Substitutions in a minibinder against a PadR family regulator

The binder covered a surface of helices and loops on a PadR family transcriptional regulator from an unclassified Pseudonocardia. This surface combined a small nonpolar patch with histidines and several arginines. No binder described here was made or assayed, and all structures and binding effects were predicted.

Target sequence, possibly one domain of the protein: MEVRDRRHVDLLLLATAATGPANGRELVDRVRERSGGLFTLPLPVVTHQLHRLTTNRLVQVTGDRGAQRRYSLTPLGERVLATRRREWEAFARGSTGVLDAAE

Starting binder, 87 residues: MSLEEEIKKQAKKILKAPDEEKLKLYIDFLREMVAKGYSVSDVENKFHEEYMNIADPKELGRLASIVMLSPEYEEVLKELEEIAAQN

Predicted complex (target, then binder):
């Protein structure tokens, strides 16, 4: 499925960028692969959100274009990722409890 | 002309165009390619891959913001996706 919701895209991009510097195509590929093919990030969405994450100092970019352009997390980005991961884990745990009770 | 050749031509045209013209050029291109039978998803992905090759980070971010923050783009994207769903 295509993921376009900004909150979901941001979480996925932060998590995937945390595994090492990458260009936009590589980040898309990592998300697809690590989700078992379930998630597809459209490149126009990815380029927009990477720009916003960079402007907000959560991501940094090096290089000019093509293979030299790489995105990676800043220290602030690492802290935001950690917070959003905890929030997601709490939501998932709570949701599972509710869904399991829905016989 | 192949989709790849059309994309390269349009990406260069958009990069050189004034900012106030970029949105219209982008939207018109999507409509043209979908009218030729290409999926909007394939066209967008290939266009942005080419644009990443020719634009520096400032220009890439500028186009991304112009397009993704536009209500007109959101309306056009929904329209083009609905056309695909009817087929």
């Amino acid at each position: 499925m295509e993921v376009r919701d900004r909150r979901h895209v941001d979480l996925l991009l932060l998590a995937t960028a945390a595994t090492g510097p990458a260009n936009g195509r590589e980040l898309v590929d990592r998300v697809r692969e690590r989700s078992g093919g379930l998630f597809t990030l459209p490149l126009p969405v990815v380029t927009h959100q990477l720009h916003r994450l960079t402007t907000n100092r959560l991501v940094q970019v090096t290089g000019d274009r093509g293979a030299q352009r790489r995105y990676s997390l800043t220290p602030l980005g690492e802290r935001v990722l950690a917070t959003r991961r905890r929030e997601w884990e709490a939501f998932a745990r709570g949701s599972t409890g509710v869904l399991d009770a829905a016989e | 002309m192949s989709l790849e050749e059309e994309i390269k031509k349009q990406a260069k045209k958009i990069l050189k165009a004034p900012d106030e013209e970029k949105l219209k050029l982008y939207i018109d291109f999507l409509r043209e390619m979908v009218a030729k039978g290409y999926s909007v998803s394939d066209v967008e992905n290939k266009f942005h891959e080419e644009y990443m090759n020719i634009a520096d980070p400032k220009e890439l971010g500028r186009l991304a913001s112009i397009v993704m923050l536009s209500p007109e783009y959101e309306e056009v994207l929904k329209e083009l996706e609905e056309i695909a769903a009817q087929n």

In the starting model, the binder's third and fourth helices lay against target residues L43, P44, V45, T47 and H48, while the loop joining those helices met target D64, R65 and R69. Each mutant carried one substitution in the binder and was compared with the parent, meaning the best design up to that point.

(1) E49L was predicted to be a worse binder than the parent. Binder E49, in helix 3, had formed a salt bridge with target R25, and the leucine mutant could not be placed reliably on the target. Removing a negative charge beside the arginine was a plausible cause.

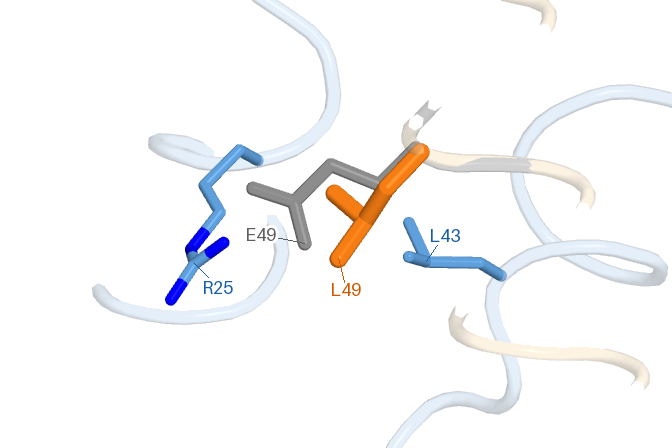
E49L near target R25 and L43, with the old side chain in gray, the new one in orange and target residues in blue. Only one of the repeated predictions is pictured each time, with dashes for its possible hydrogen bonds; the text goes by what most predictions agree on, which may be fewer bonds.

(2) The predicted change in binding for N45Y was a large decrease. Binder N45, in helix 3, had hydrogen-bonded to the backbone of target L43, and the mutant had no dependable binding geometry. A tyrosine ring probably could not reproduce a bond that relied on the length and shape of the small amide.

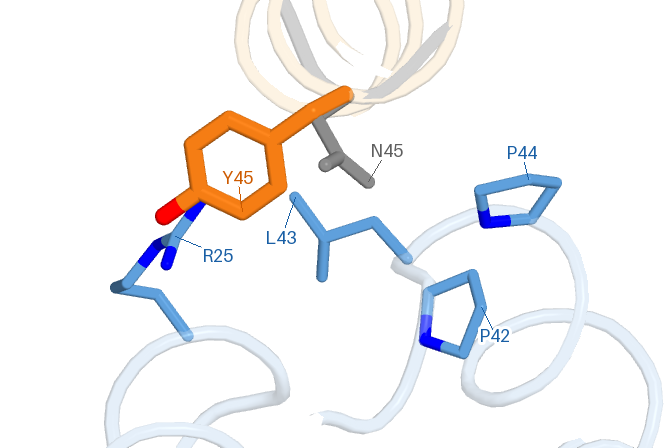
N45Y, laid onto the parent's pose, with target R25, P42, L43 and P44.

(3) Computed affinity following L69E turned out much higher. Binder L69, in helix 4, had simply rested against target H48. Glutamate kept that packing, hydrogen-bonded to the same histidine and formed a salt bridge with target R52. A carboxylate apparently suited this polar, basic spot better than a hydrocarbon. The mutant became the parent.

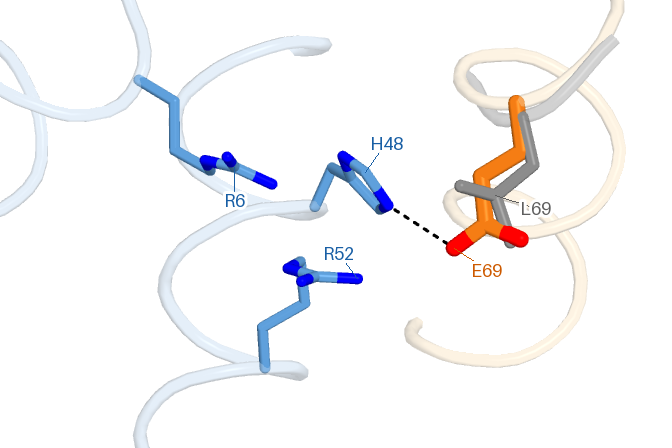
L69E with target R6, H48 and R52.

(4) When M52D was introduced, binding was predicted to weaken. Binder M52, in helix 3, had packed against target G24 and T47, and its backbone had hydrogen-bonded to target G66 and R69. Aspartate kept the G66 bond and made a salt bridge with R69, but lost the packing. Nearby, binder L60 gained contact with target R69, and binder P57 lost contact with target V61. The new charge pair seemingly did not compensate for the long nonpolar side chain.

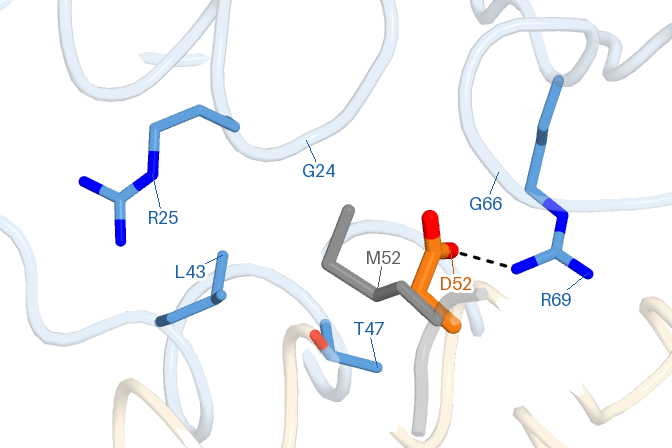
M52D with target G24, R25, L43, T47, G66 and R69.

(5) A55G was classed by prediction as strongly affinity-lowering. Binder A55, in the loop between helices 3 and 4, had hydrogen-bonded through its backbone to target R69. The mutant's position on the target was uncertain. Glycine can make the same backbone bond, so the cost may have come from a more flexible loop.

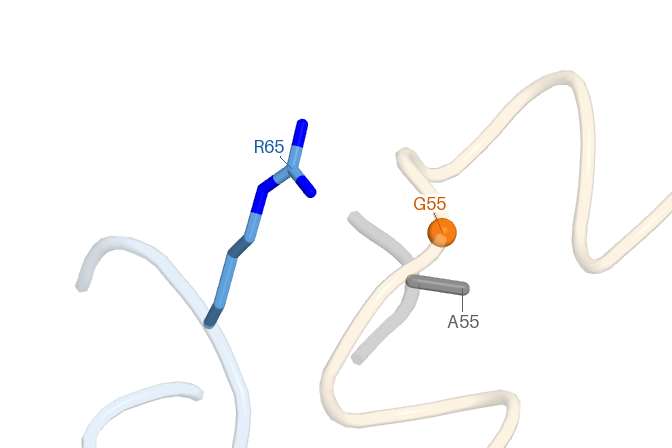
A55G with target R65.

(6) The S65D substitution was predicted to be about neutral for affinity. Binder S65, in helix 4, had only grazed target H48 and H51. Aspartate formed a hydrogen bond with H51, but binder E69 stopped packing against target H48. The gain and loss may have cancelled, and the parent was retained.

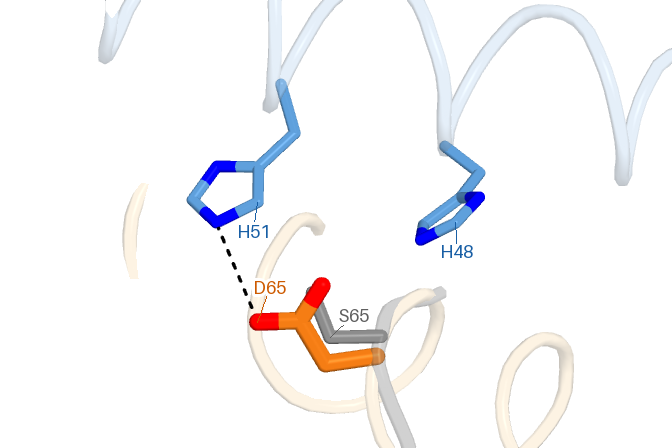
S65D with target H48 and H51.

(7) D56W was modelled as a poorer binder. Binder D56, in the loop, had sat close to the like charge of target D64. Tryptophan removed that pairing and packed against D64. Both changes looked favorable, so the contacts did not explain the result.

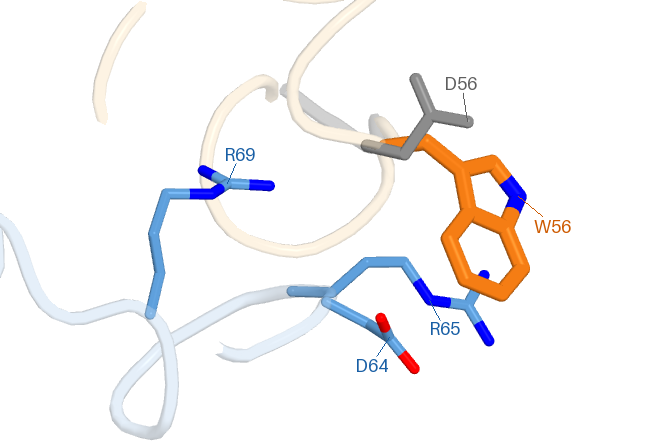
D56W with target D64, R65 and R69.

(8) For N53Q, the calculated change in binding was negligible. Binder N53, late in helix 3, had made only marginal contact with target R65 and G66, as did glutamine. Lengthening the amide side chain by one carbon seemed to matter little at this edge of the interface.

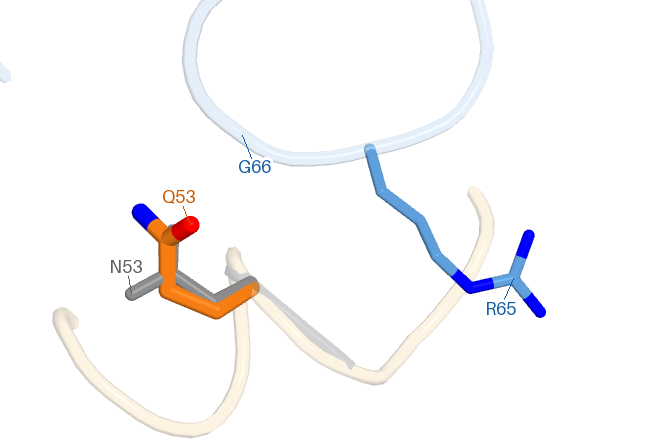
N53Q with target R65 and G66.

(9) Predicted affinity after M68W turned out far lower. Binder M68, in helix 4, had nestled against target P44, V45 and H48, whereas no trustworthy complex emerged with tryptophan. The rigid indole was probably too bulky for a space to which flexible methionine could conform.

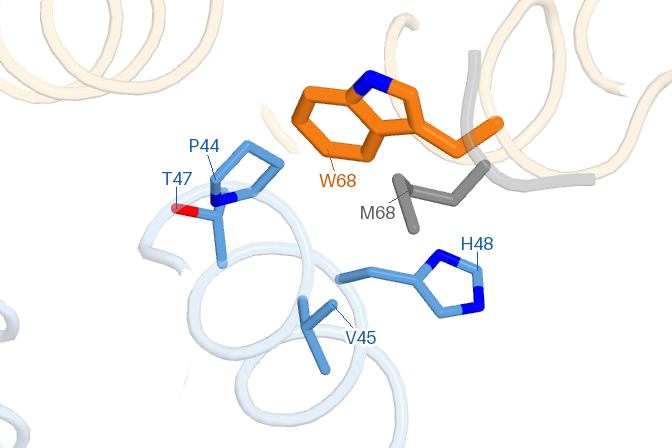
M68W with target P44, V45, T47 and H48.

(10) With E49D in the binder, binding was expected to stay about the same. Aspartate preserved the salt bridge that glutamate had made with target R25. Together with the leucine mutant, this suggested that charge mattered more than side-chain length. The parent kept E49.

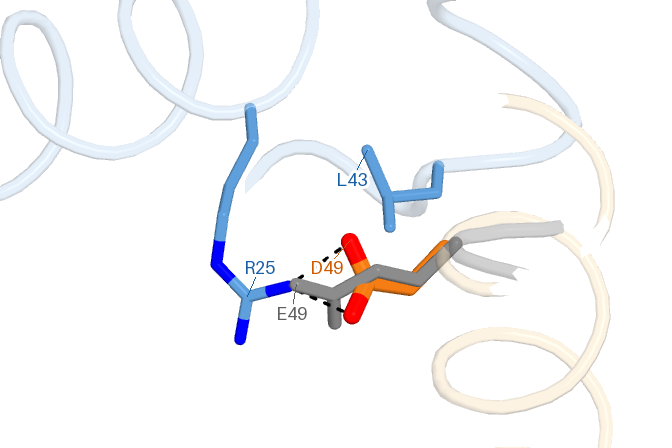
E49D with target R25 and L43.

(11) N45A was predicted to be strongly affinity-lowering. Alanine had no side-chain group to replace the hydrogen bond from binder N45 to the backbone of target L43, and the binding mode was left undetermined. Since both a larger and a smaller residue fared badly, the amide's bond itself was the likely requirement.

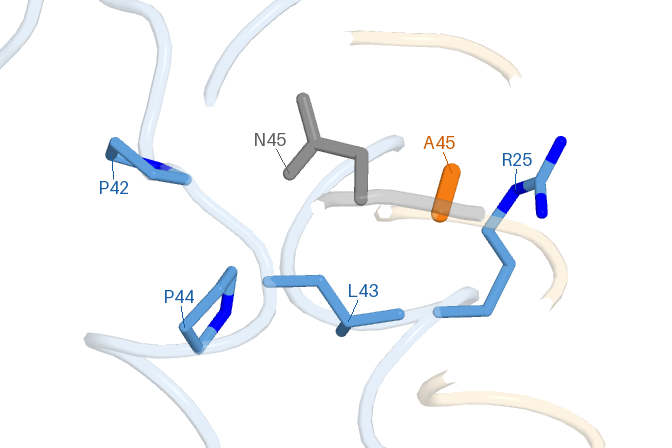
N45A with target R25, P42, L43 and P44.

(12) The N53T substitution reduced computed affinity for the target. Like asparagine, threonine only brushed target R65 and G66, and binder E59 even gained a salt bridge with R65. These contacts did not account for the decline. Because glutamine had been tolerated, one possibility was that β-branched threonine fitted the end of the helix poorly.

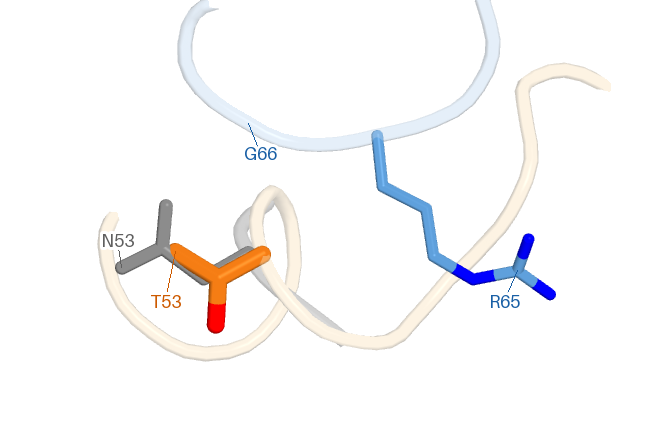
N53T with target R65 and G66.

(13) H48F was predicted to be a better binder. Binder H48, in helix 3, had packed against target L43 and P44. Phenylalanine kept both contacts and reached target T47, which binder M52 ceased to touch. A nonpolar ring of similar shape probably matched this largely hydrophobic patch better than imidazole. The mutant, carrying L69E and H48F, became the parent.

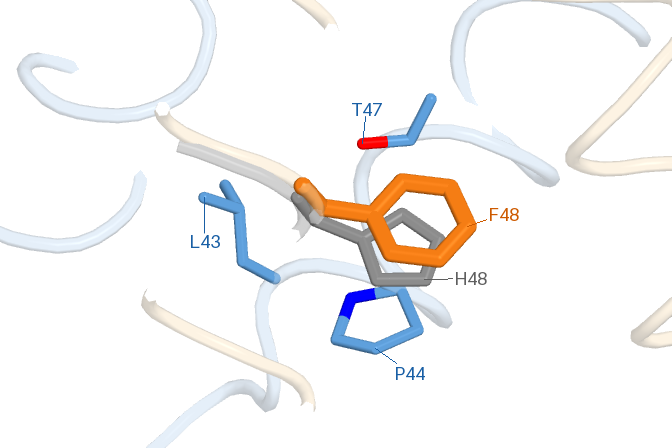
Binder H48F with target L43, P44 and T47.

(14) The predicted change in binding for E49D, now in the new parent, was again negligible. Here binder E49 had both packed against target R25 and formed a salt bridge with it, while aspartate made only glancing contact with target R25 and L43. A negative charge near the arginine may therefore have sufficed without a direct bridge.

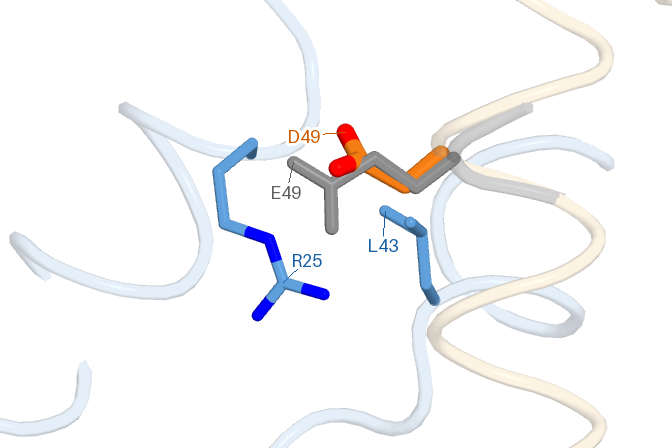
E49D with target R25 and L43.

(15) Modelled affinity following D56S was essentially unchanged. Serine removed the like-charge pairing with target D64 and lay at the fringe of target D64, R65 and R69, while binder E59 gained a salt bridge with R65. Neither change brought a clear benefit, suggesting that the original repulsion had cost little.

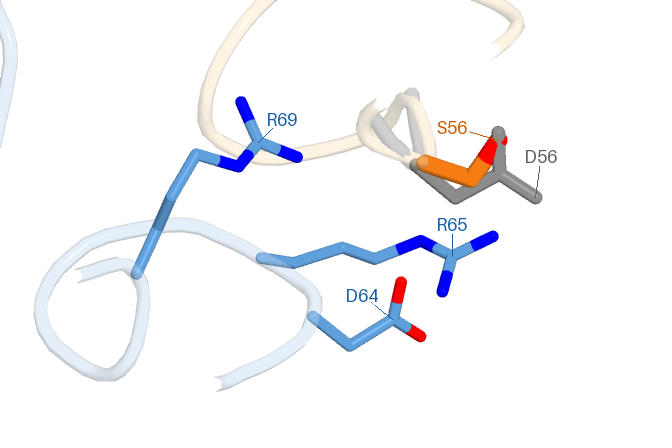
D56S with target D64, R65 and R69.

(16) When E44L was introduced, binding was predicted to weaken greatly. Binder E44, in helix 3, had packed against target P44, and leucine did likewise. The only other change, the loss of a like-charge approach between binder E81 and target E2, should not have been harmful. The contacts left the drop unexplained, although the negative charge or polarity at binder position 44 may have mattered.

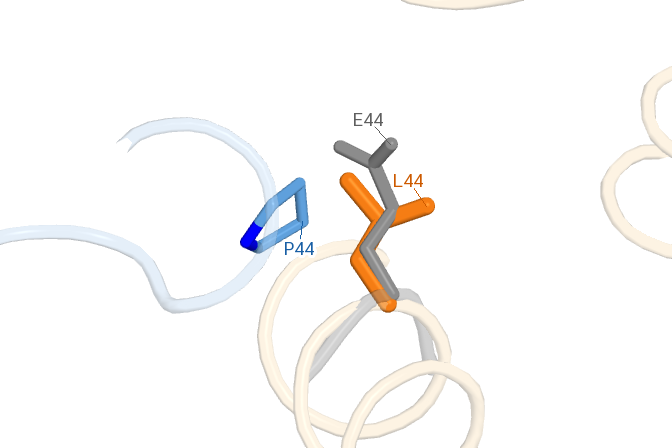
Binder E44L with target P44.

(17) E44D was classed as affinity-preserving in the predictions. Aspartate still packed against target P44, and binder M52 gained contact with target G24. The contrast with leucine supported a preference for an acidic or polar residue here, even though no charged partner was identified. The parent kept E44.

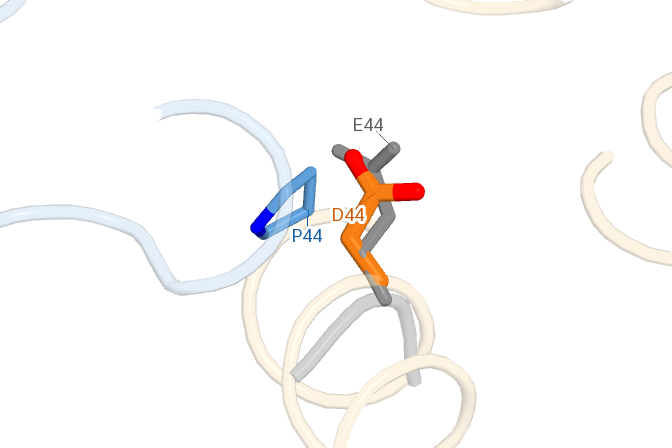
Binder E44D with target P44.

(18) The P57T substitution enhanced predicted affinity for the target. Binder P57, at the start of helix 4, had packed against target V61, D64 and R69. Threonine kept the V61 contact, gave up the one with D64 and hydrogen-bonded to R69, while binder M52 gained packing against target G24. Threonine offers both a methyl group and a hydroxyl, which probably suited a site between a valine and an arginine. This mutant became the parent.

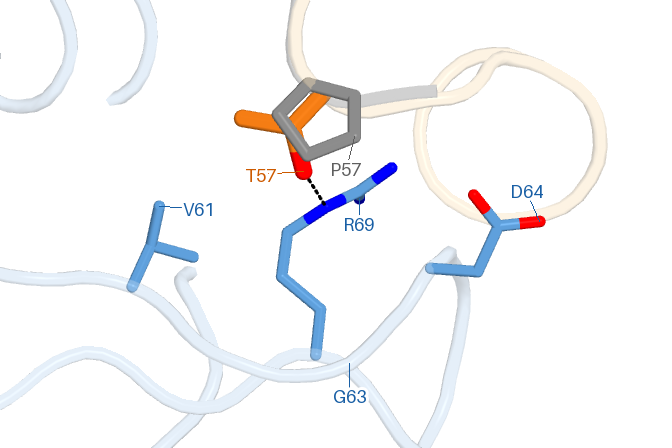
P57T with target V61, G63, D64 and R69.

(19) D56F was expected to bind about as well as the parent. Phenylalanine replaced the like-charge pairing with packing against target D64 and R65, and was not carried forward. Three different ways of removing the charge had thus produced no gain. The larger size of tryptophan may have explained why it alone was unfavorable.

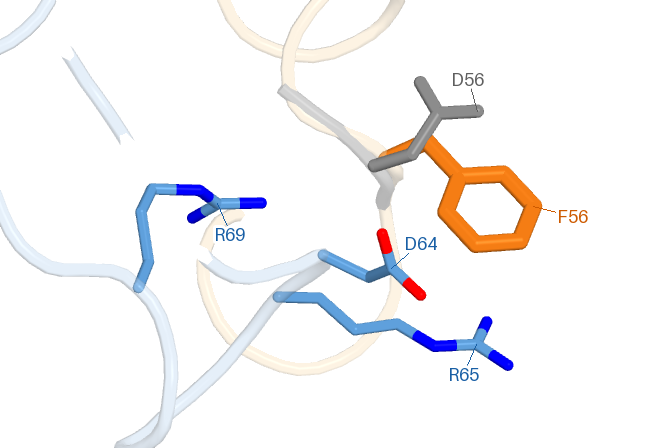
D56F with target D64, R65 and R69.

The best design overall was mutant 18, which combined H48F, P57T and L69E. It had a confidently modelled interface and was predicted to bind far better than the starting design.

Final binder: MSLEEEIKKQAKKILKAPDEEKLKLYIDFLREMVAKGYSVSDVENKFFEEYMNIADTKELGRLASIVMESPEYEEVLKELEEIAAQN

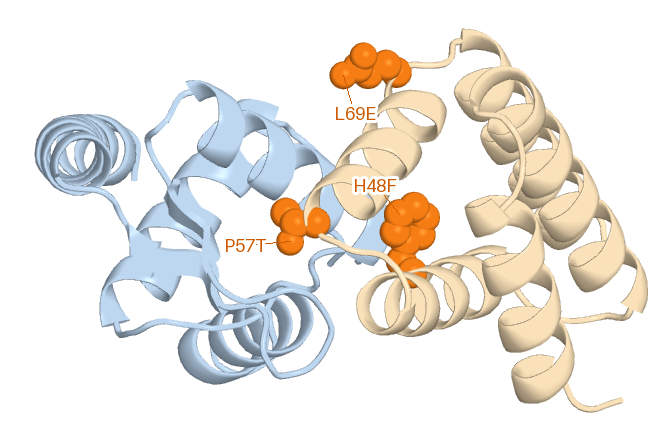
The final complex, with the target in pale blue, the binder in pale orange and the side chains that differ from the start as orange spheres.

The predictions favored a binder that covered target L43, P44, V45 and T47 with well-fitted nonpolar side chains. Phenylalanine at binder position 48 and methionines at 52 and 68 served this role, accompanied by binder L60 and A64, which were not varied. Around this core, they favored asparagine at binder position 45 for the backbone of target L43, an acidic residue at 49 near target R25, threonine at 57 for target V61 and R69, and glutamate at 69 for target H48 and R52. Either acidic residue was acceptable at binder position 44, and alanine was preferred to glycine at 55.

The changes to avoid, according to the predictions, were replacing binder N45, exchanging the acids at 44 or 49 for leucine, and placing aspartate at 52, threonine at 53, glycine at 55 or tryptophan at 56 or 68. Binder positions 53, 56 and 65 tolerated some substitutions but yielded no improvement. The predicted gains came where a new side chain kept useful packing and added a contact suited to the neighboring target residues.